Designing an antibody against a bacterial DUF6922 protein

The target is a bacterial DUF6922 domain-containing protein. Its site spans helices and loops, mixing aromatic and aliphatic side chains with several positive charges.

Target sequence: MKSKIPENIAPCFWSYNIEDIDLKKDKEMVITRILNYGSPERIKWLYSVYAEDDVKDVVLNPGRGKWFKKVLNFWETMLKIEIPKSKKEKAIFRLDPF

Starting antibody Fv: VH: EVQLVESGGGLVQPGGSLRLSCAASEFTFSEYDMSWVRQAPGKGLEWVSVIYTNGSTYYADSVKGRFTISRDNSKNTLYLQMNSLRAEDTGVYYCARQYMPIPVYWGQGTLVTVSS VL: DIQMTQSPSSLSASVGDRVTITCQASQDIFFQLNWYQQKPGKAPKLLIFDGDELVTGVPSRFSASGSGTDFTFTISSLQPEDIATYYCHQFYSPVTTFGQGTRLEIK

Predicted complex (target, then binder):
């Protein structure tokens, strides 16, 4: 699946070489990026690649500091899951002042 | 605290070249994506270019082919090589440190004036 | 490139007024929009990121909302120190773009 990342999806992976992304090995990163930077079309693509259970598993174990707060809250609601409070607090990106 | 200090601005004739530098300190430079944003006198902000930690670069259409963004992680310095300068390139050039794809910390800018 | 159109281009209001600035994207950009404040002679300062998230330490009178193509930035009670030009900024594309800016003045 490496060469099948569409042009409108590629911007979500700004720090990666698109050619090096492996949709199986990098599943957690791919799902995290698409859910945080998603649009309806990007979300549609995500579900064409991954099952809902894969998406739920990633959101239930969110990467430290990798999530915008409103995005994580939104997906918790939409997926009908409950993220443990301590995991959720650690996953939320915070932009500190100077 | 994060510090970004731009330099290399000045007066140049149309068709000329300049190389801007942005000296970074108080953070691990190699770990952050960096960008240039410019502002013509009395006008709005215009994104110019970004360089990611993996070396990938993107440019605004208005500068593509004429400007080259680069970085030297051993010197903690971001560069913008500007060739074939035009009057519309006149402005203050800011460097910015990004978090995710968001420019967060900005320098105070260096002025580039392109005039005959 | 994604064009961002702000309205109004300039605005004059009294201390205590509610101020509203809008930003329209040329295509769907989901929540991926920031708001910057720039005071004269200074570098821009990020106030709000990813649609509606306040940067820590930014006064609560600043807020934003919207998704898709239509976004709104609000100052609930204008203060003298809010004199600035305000810019929206999309980061949906790695070729990011700013709105043309809204210059805010106090009557």
């Amino acid at each position: 699946m490496k060469s099948k990342i569409p042009e409108n999806i590629a911007p979500c992976f700004w720090s990666y070489n698109i050619e090096d992304i492996d949709l199986k090995k990098d599943k957690e990163m791919v799902i995290t990026r698409i859910l945080n930077y998603g649009s309806p079309e990007r979300i549609k693509w995500l579900y064409s690649v991954y099952a809902e259970d894969d998406v739920k598993d990633v959101v239930l174990n969110p990467g430290r500091g990798k999530w915008f707060k409103k995005v994580l809250n939104f997906w918790e609601t939409m997926l009908k899951i409950e993220i443990p409070k301590s995991k959720k607090e650690k996953a939320i990106f915070r932009l500190d002042p100077f | 605290e994060v510090q970004l200090v731009e330099s290399g601005g000045g007066l140049v004739q149309p068709g000329g070249s300049l190389r801007l530098s942005c000296a970074a300190s108080e953070f691990t430079f190699s770990e952050y994506d960096m960008s240039w944003v410019r502002q013509a006198p009395g006008k709005g902000l215009e994104w110019v270019s970004v360089i990611y930690t993996n070396g990938s670069t993107y440019y605004a259409d208005s500068v593509k082919g004429r400007f080259t963004i680069s970085r030297d992680n051993s010197k903690n310095t971001l560069y913008l090589q500007m060739n074939s300068l035009r009057a519309e390139d006149t402005g203050v050039y800011y460097c910015a440190r990004q978090y995710m794809p968001i420019p967060v910390y900005w320098g105070q800018g260096t002025l580039v004036t392109v005039s005959s | 490139d994604i064009q961002m159109t702000q309205s109004p281009s300039s605005l004059s209001a009294s201390v205590g007024d509610r101020v509203t600035i809008t930003c329209q994207a040329s295509q769907d950009i989901f929540f991926q929009l920031n708001w910057y404040q720039q005071k004269p002679g200074k570098a821009p300062k990020l106030l709000i990121f990813d649609g509606d998230e306040l940067v820590t330490g930014v006064p609560s009178r600043f807020s934003a909302s919207g998704s898709g193509t239509d976004f709104t930035f609000t100052i609930s009670s204008l203060q003298p120190e809010d004199i600035a030009t305000y810019y929206c900024h999309q980061f949906y594309s790695p070729v990011t773009t700013f709105g043309q800016g809204t210059r805010l003045e106090i009557k």

Binder residues are marked HC for the heavy chain or LC for the light chain, and unmarked residues are the target's. Numbering is sequential along each chain. All structures and outcomes here are computed predictions that no experiment has verified. Each mutant is built on the best design so far, called the parent, and compared with it.

Q: Is LC G51V likely to hurt the interaction with the target?

A: No, it is predicted to help. The glycine in CDR-L2 has no steady contact, whereas valine rests against target K70, plausibly covering the lysine's hydrocarbon stem. Although HC V104 loses its contact with L95, this mutant becomes the parent.

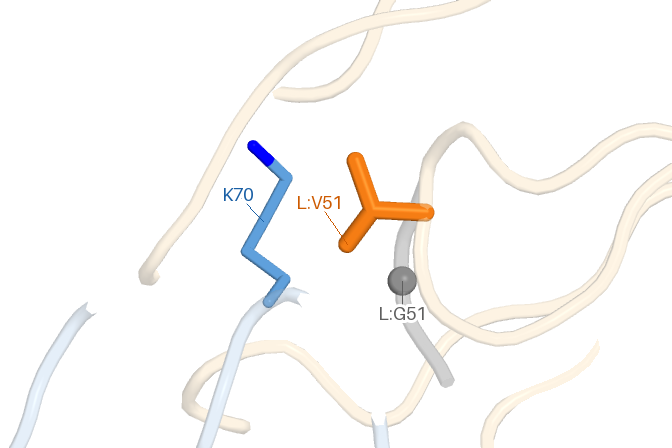
LC G51V beside target K70, with the old side chain gray, the new one orange and the target blue. Only one of the repeated predictions is pictured each time, with dashes for its possible hydrogen bonds; the text counts only contacts that most of the models share.

Q: What does HC Y58H with LC F30L/F91W/P94G do to binding?

A: It impairs predicted binding. LC F30 lies against V71 and F74, but leucine only grazes G38. LC G94 keeps little of the proline's contact with P11, and HC 58 has no steady partner either way. These lost contacts probably outweigh the one LC W91 adds with Y37.

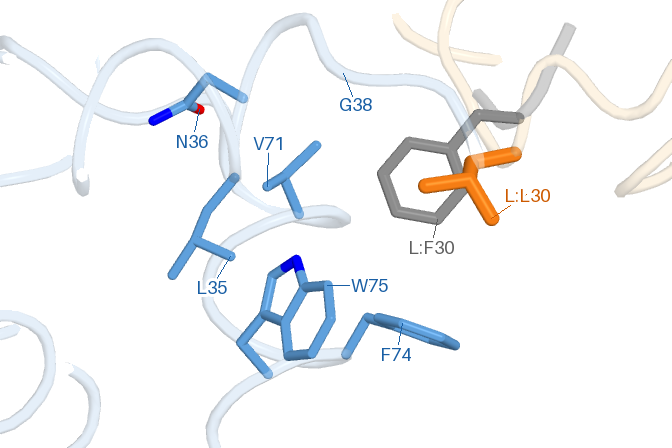
LC F30L near target G38, V71 and F74.

Q: Does LC V55I outperform the parent?

A: No, predicted binding is on par. Isoleucine settles against L95, which valine only brushes, and HC V104 regains contact with it too. The extra packing brings no evident benefit, so the parent stays.

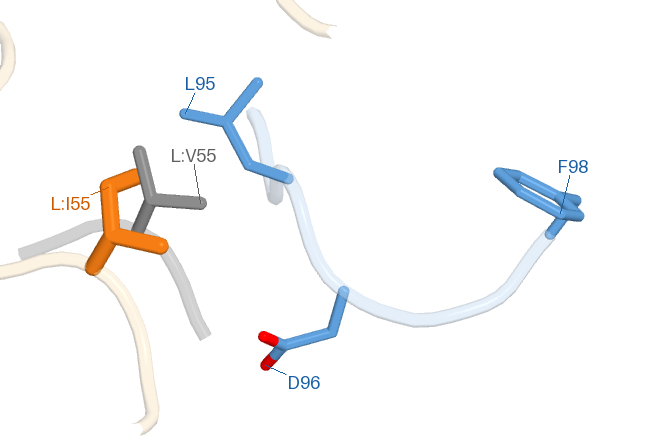
LC V55I near target L95, D96 and F98.

Q: What is the verdict on HC Y105N with LC V51Q/D52Q/T56L?

A: Unfavourable; modelled binding goes down. Both glutamines scarcely reach K70, giving up the parent's packing and the LC D52 salt bridge. LC F30 also shifts from V71 and F74 toward S39 and P40. LC L56 gains contact with D96 as HC 105 loses a faint one, which apparently cannot make up for those losses.

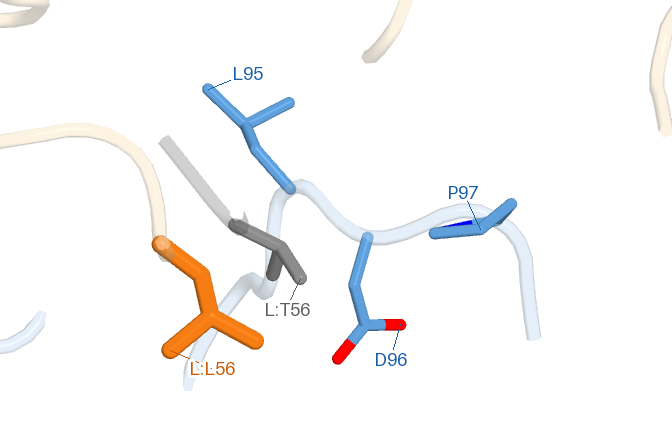
LC T56L near target L95, D96 and P97.

Q: Can LC F91L out-bind the parent?

A: No, the prediction is a tie. The CDR-L3 ring rests on F68, while leucine merely skims Y37. Gains elsewhere may compensate: LC F30 reaches N36 and W75, and LC D50 hydrogen-bonds to the K69 backbone. The parent keeps its phenylalanine.

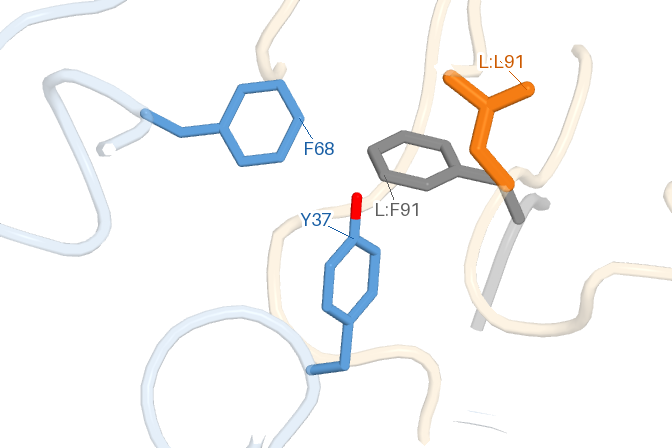
LC F91L beside target Y37 and F68.

Q: How does HC P101V fare against the parent?

A: About equally, by prediction, so it is set aside. Both small nonpolar residues sit against W14 and Y37, suggesting that this CDR-H3 contact does not depend on proline's rigid ring.

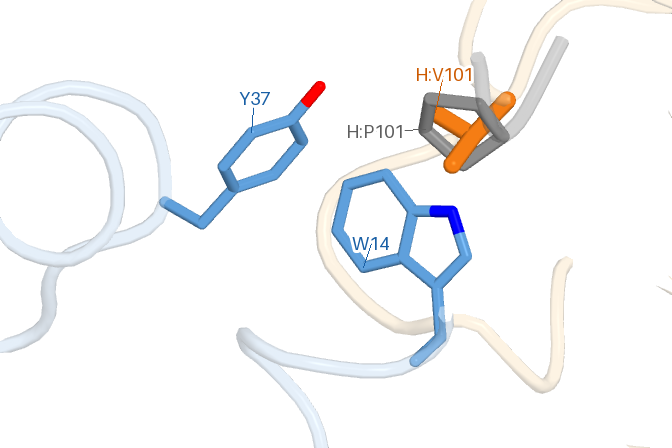
HC P101V beside target W14 and Y37.

Q: Is LC Q32N/V55T likely to weaken the interaction?

A: No, it is expected to strengthen it. The shorter amide at LC 32 keeps the hydrogen bond to the N36 backbone and the contact with Y37, while LC 55 still only brushes L95. LC F30 gains contact with N36, but so small a difference hardly explains the result. Both changes carry forward.

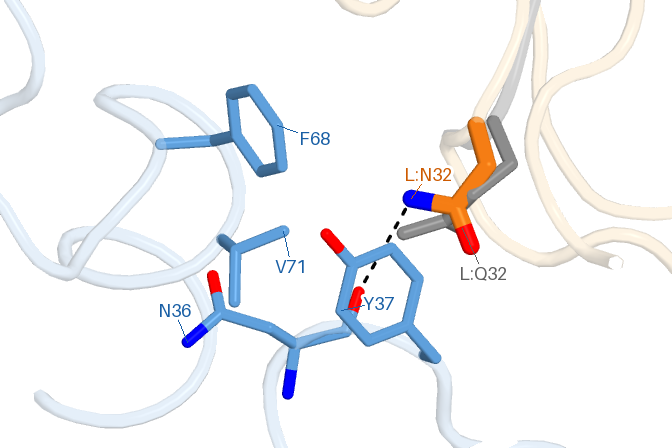
LC Q32N among target N36, Y37, F68 and V71.

Q: What does HC S56T/Y99F with LC F31V/E53R do to binding?

A: It severely impairs predicted binding, and the antibody can no longer be placed reliably on the target. In the parent, LC F31 covers K70, V71 and F74, LC E53 lies against K69, HC Y99 meets F93 and L95, and HC S56 grazes W14. Shrinking LC F31 and putting arginine beside a lysine are plausible causes, though there are no new contacts to check.

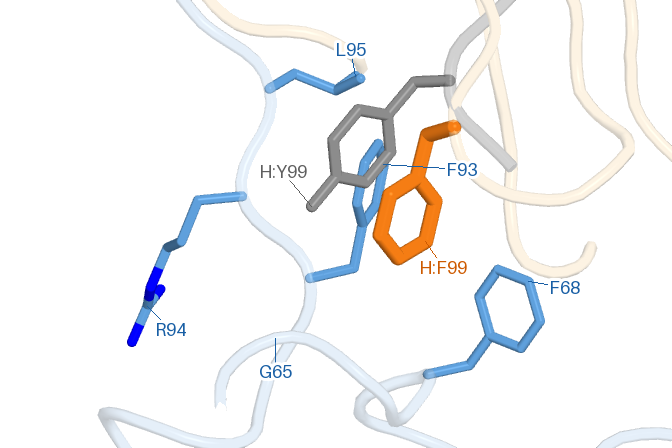
HC Y99F with target F68, F93 and L95.

Q: Is it fair to say that HC Y105V outperforms the parent?

A: No, computed performance is level. Tyrosine's faint contact with D96 disappears, and LC T55 closes in on L95. HC 105 seems peripheral, and the parent stands.

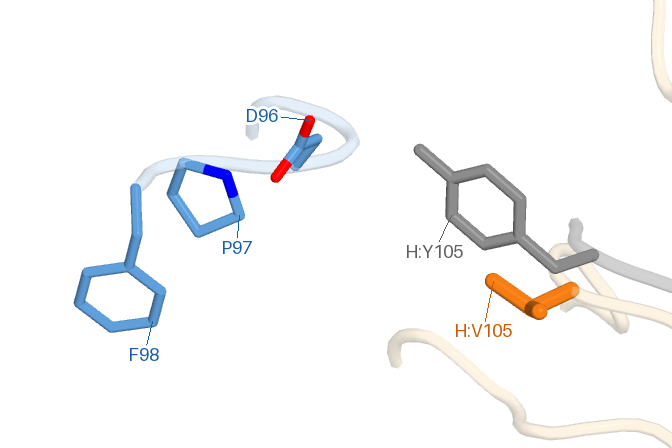
HC Y105V near target D96, P97 and F98.

Q: What verdict does LC Y92H earn?

A: Very favourable; predicted binding rises sharply. Tyrosine hydrogen-bonds to S39 and R42. Histidine gives up S39 but holds R42 through both its side chain and its backbone, while still lying against Y37. The smaller ring may let CDR-L3 fit more closely around the arginine. This is the new parent.

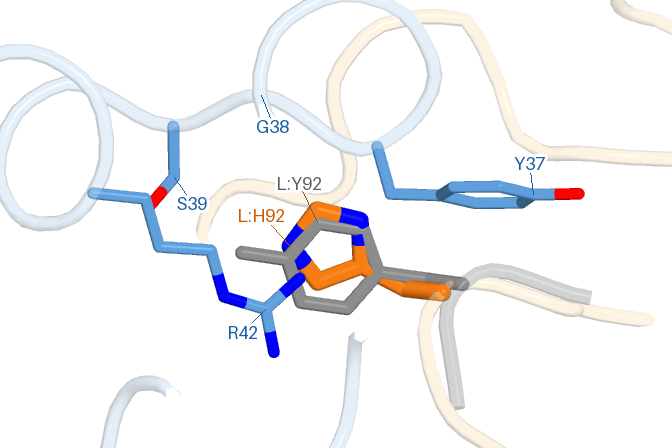
LC Y92H with target Y37, S39 and R42.

Q: Can HC M100K with LC S93D out-bind the parent?

A: Yes, it is predicted to. LC 93 trades a glancing contact with P11 for a salt bridge to R42, and LC H92 picks up G38. At HC 100, lysine keeps F68 and exchanges W14 for F93, its long stem suiting aromatic neighbours. Either change could be responsible, and both are kept.

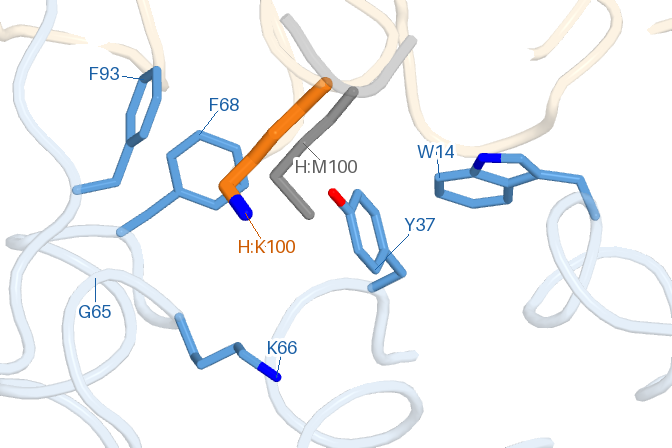
HC M100K among target W14, F68 and F93.

Q: How does HC Y52F/Y99E/P101L/V104S compare with the parent?

A: It fares better in the prediction. HC F52 retains W14, and HC L101 retains W14 and Y37. HC E99 keeps F93 but releases L95, which HC S104 now meets. The HC K100 backbone gains a hydrogen bond to Y37, although LC V51 and LC D52 lose their packing against K70. CDR-H3 may simply sit better as a whole, and all four changes enter the parent.

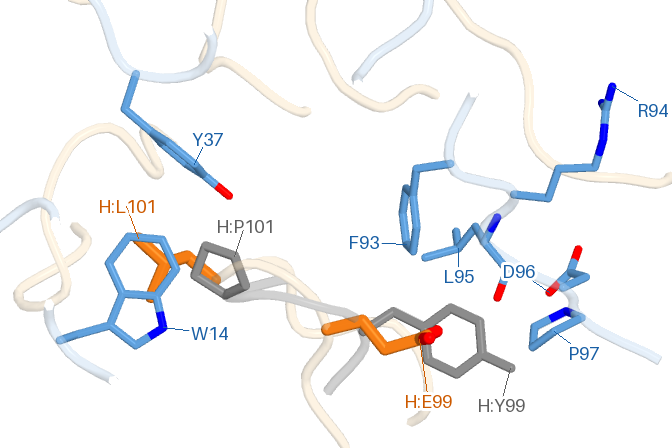
HC Y99E/P101L with target W14, Y37, F93 and L95.

Q: Is HC E99F/L101M with LC D50N/P94L likely to hurt the interaction?

A: Yes, it is predicted to hurt. HC F99 extends beyond F93 to R94 and L95, and the two changed LC positions keep their partners. However, HC M101 loses Y37, and so does the hydrogen bond from the HC K100 backbone. That looser CDR-H3 grip may cost more than CDR-L1's new contacts with Y37 return.

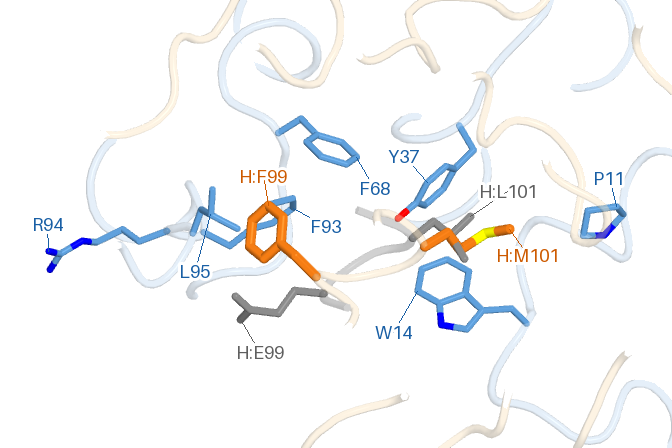
HC E99F/L101M with target W14, Y37, F93 and R94.

Q: What does HC K100F with LC H92W do to binding?

A: It greatly weakens modelled binding. Tryptophan still lies against R42 but loses histidine's hydrogen bonds to it, bonding instead to the backbone of Y37 and G38. HC F100 keeps F68 and F93 but lacks the backbone bond to Y37. Added aromatic bulk seems a poor substitute for these particular polar links.

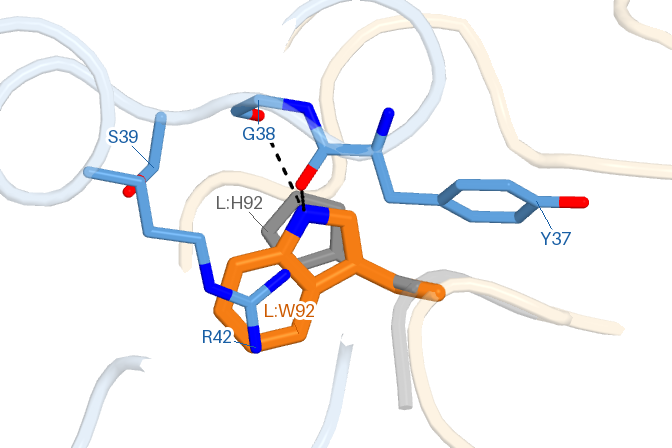
LC H92W with target Y37, G38, S39 and R42.

Q: Does HC Y58T with LC F31I/N32H/F49W outperform the parent?

A: No, it is predicted to underperform. LC I31 misses F74, which the ring reaches, and LC F30 loses N36 and W75. LC H32 preserves asparagine's contacts, and HC 58 gives up only a faint one with W14. LC W49 adds F68 and R94, but the thinner CDR-L1 packing probably matters more.

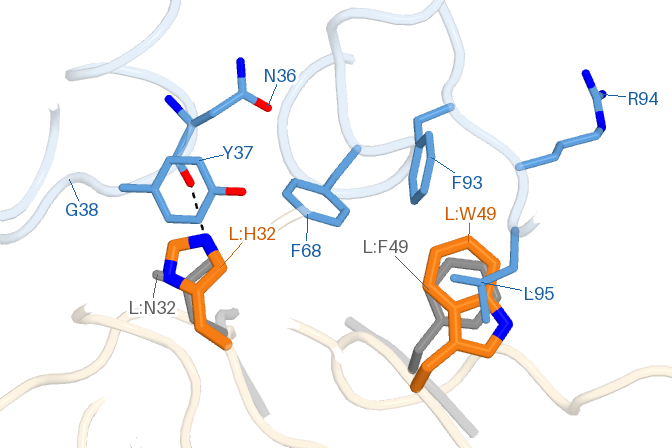
LC N32H/F49W with target N36, Y37, F68 and F93.

Q: What is the verdict on HC Y58Q/L101G?

A: Neutral; predicted binding is flat, and the parent remains. Glycine gives up Y37 and only skims W14, HC 58 loses its slight contact with W14, and HC S104 leaves L95. The contacts do not explain why these losses cost so little.

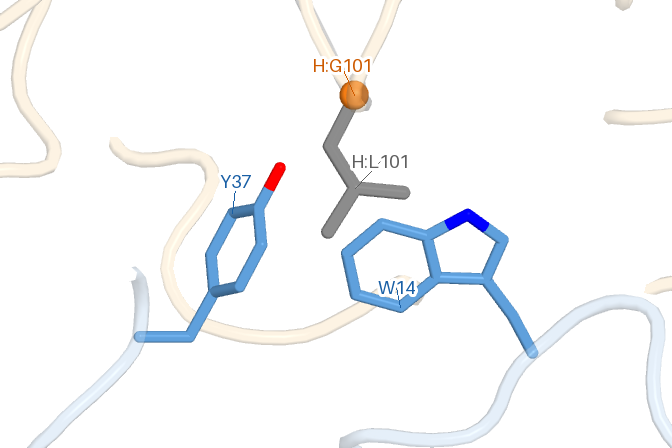
HC L101G beside target W14 and Y37.

Q: Can HC L101G with LC I29D out-bind the parent?

A: No, it is predicted to fall far short. HC G101 loses both W14 and Y37, while LC 29 has no steady target contact before or after. Since the same glycine is tolerated alongside HC Y58Q, suspicion falls on LC I29D or the pairing. A charge replacing a probably inward-facing isoleucine could distort CDR-L1, and indeed LC D28 loses P40 and LC F30 loses N36.

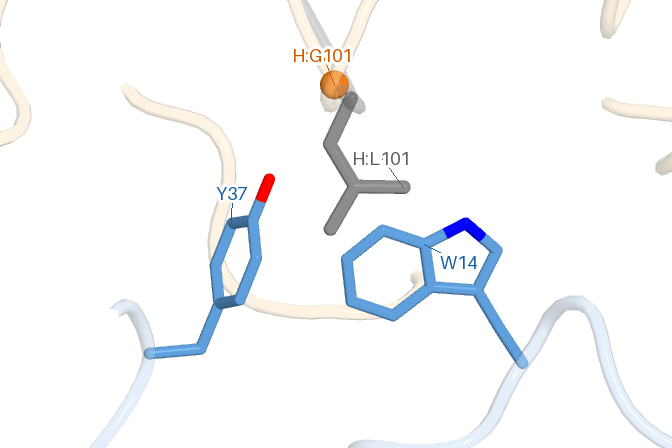
HC L101G in this mutant, with target W14 and Y37.

The best design overall carries HC Y52F/Y99E/M100K/P101L/V104S and LC Q32N/G51V/V55T/Y92H/S93D. It is predicted to bind far better than the starting antibody, and its interface is modelled with confidence.

Final sequence: VH: EVQLVESGGGLVQPGGSLRLSCAASEFTFSEYDMSWVRQAPGKGLEWVSVIFTNGSTYYADSVKGRFTISRDNSKNTLYLQMNSLRAEDTGVYYCARQEKLIPSYWGQGTLVTVSS VL: DIQMTQSPSSLSASVGDRVTITCQASQDIFFNLNWYQQKPGKAPKLLIFDVDELTTGVPSRFSASGSGTDFTFTISSLQPEDIATYYCHQFHDPVTTFGQGTRLEIK

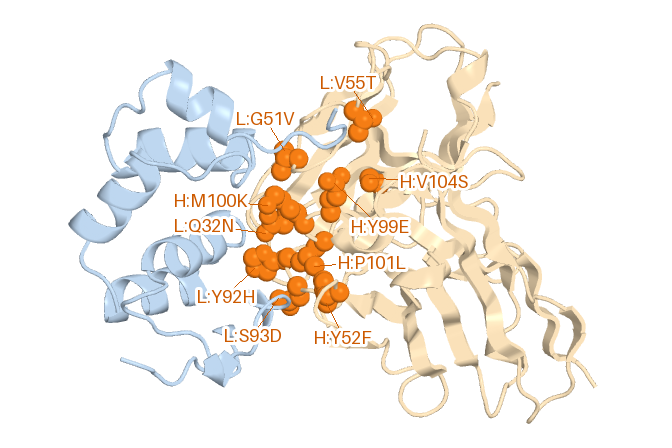
The final complex, with the target pale blue, the binder pale orange and side chains that differ from the start as orange spheres.

So what does this target want from a binder? The predictions favour polar partners for its positive charges. The clearest case is histidine at LC 92, hydrogen-bonded to R42. Aspartates at LC 93 and LC 52 form salt bridges to R42 and K70 respectively, though neither is tested alone. Near K70, valine is also preferred to glycine at LC 51, even though its direct contact does not persist.

On the nonpolar surfaces, the predictions favour phenylalanines at LC 30 and LC 31 against V71 and F74, with an amide at LC 32 bonding to the N36 backbone. They also favour a CDR-H3 that covers F68 and F93 and hydrogen-bonds to Y37, as it does around HC K100, while a ring at HC 52 rests on W14. There is more freedom at HC 101, HC 105, LC 55 and LC 91, and extra packing on L95 earns little by itself.

The mutants predicted to do worse shrink the CDR-L1 rings, put a charge at LC 29, remove the acids facing K69 or K70, or bring bulky aromatics to LC 92 and HC 100. Each combines several changes, so these cautions are inferences. Taken together, the predictions favour preserving CDR-L1 packing and the hydrogen bonds to R42 and Y37 over simply adding contacts.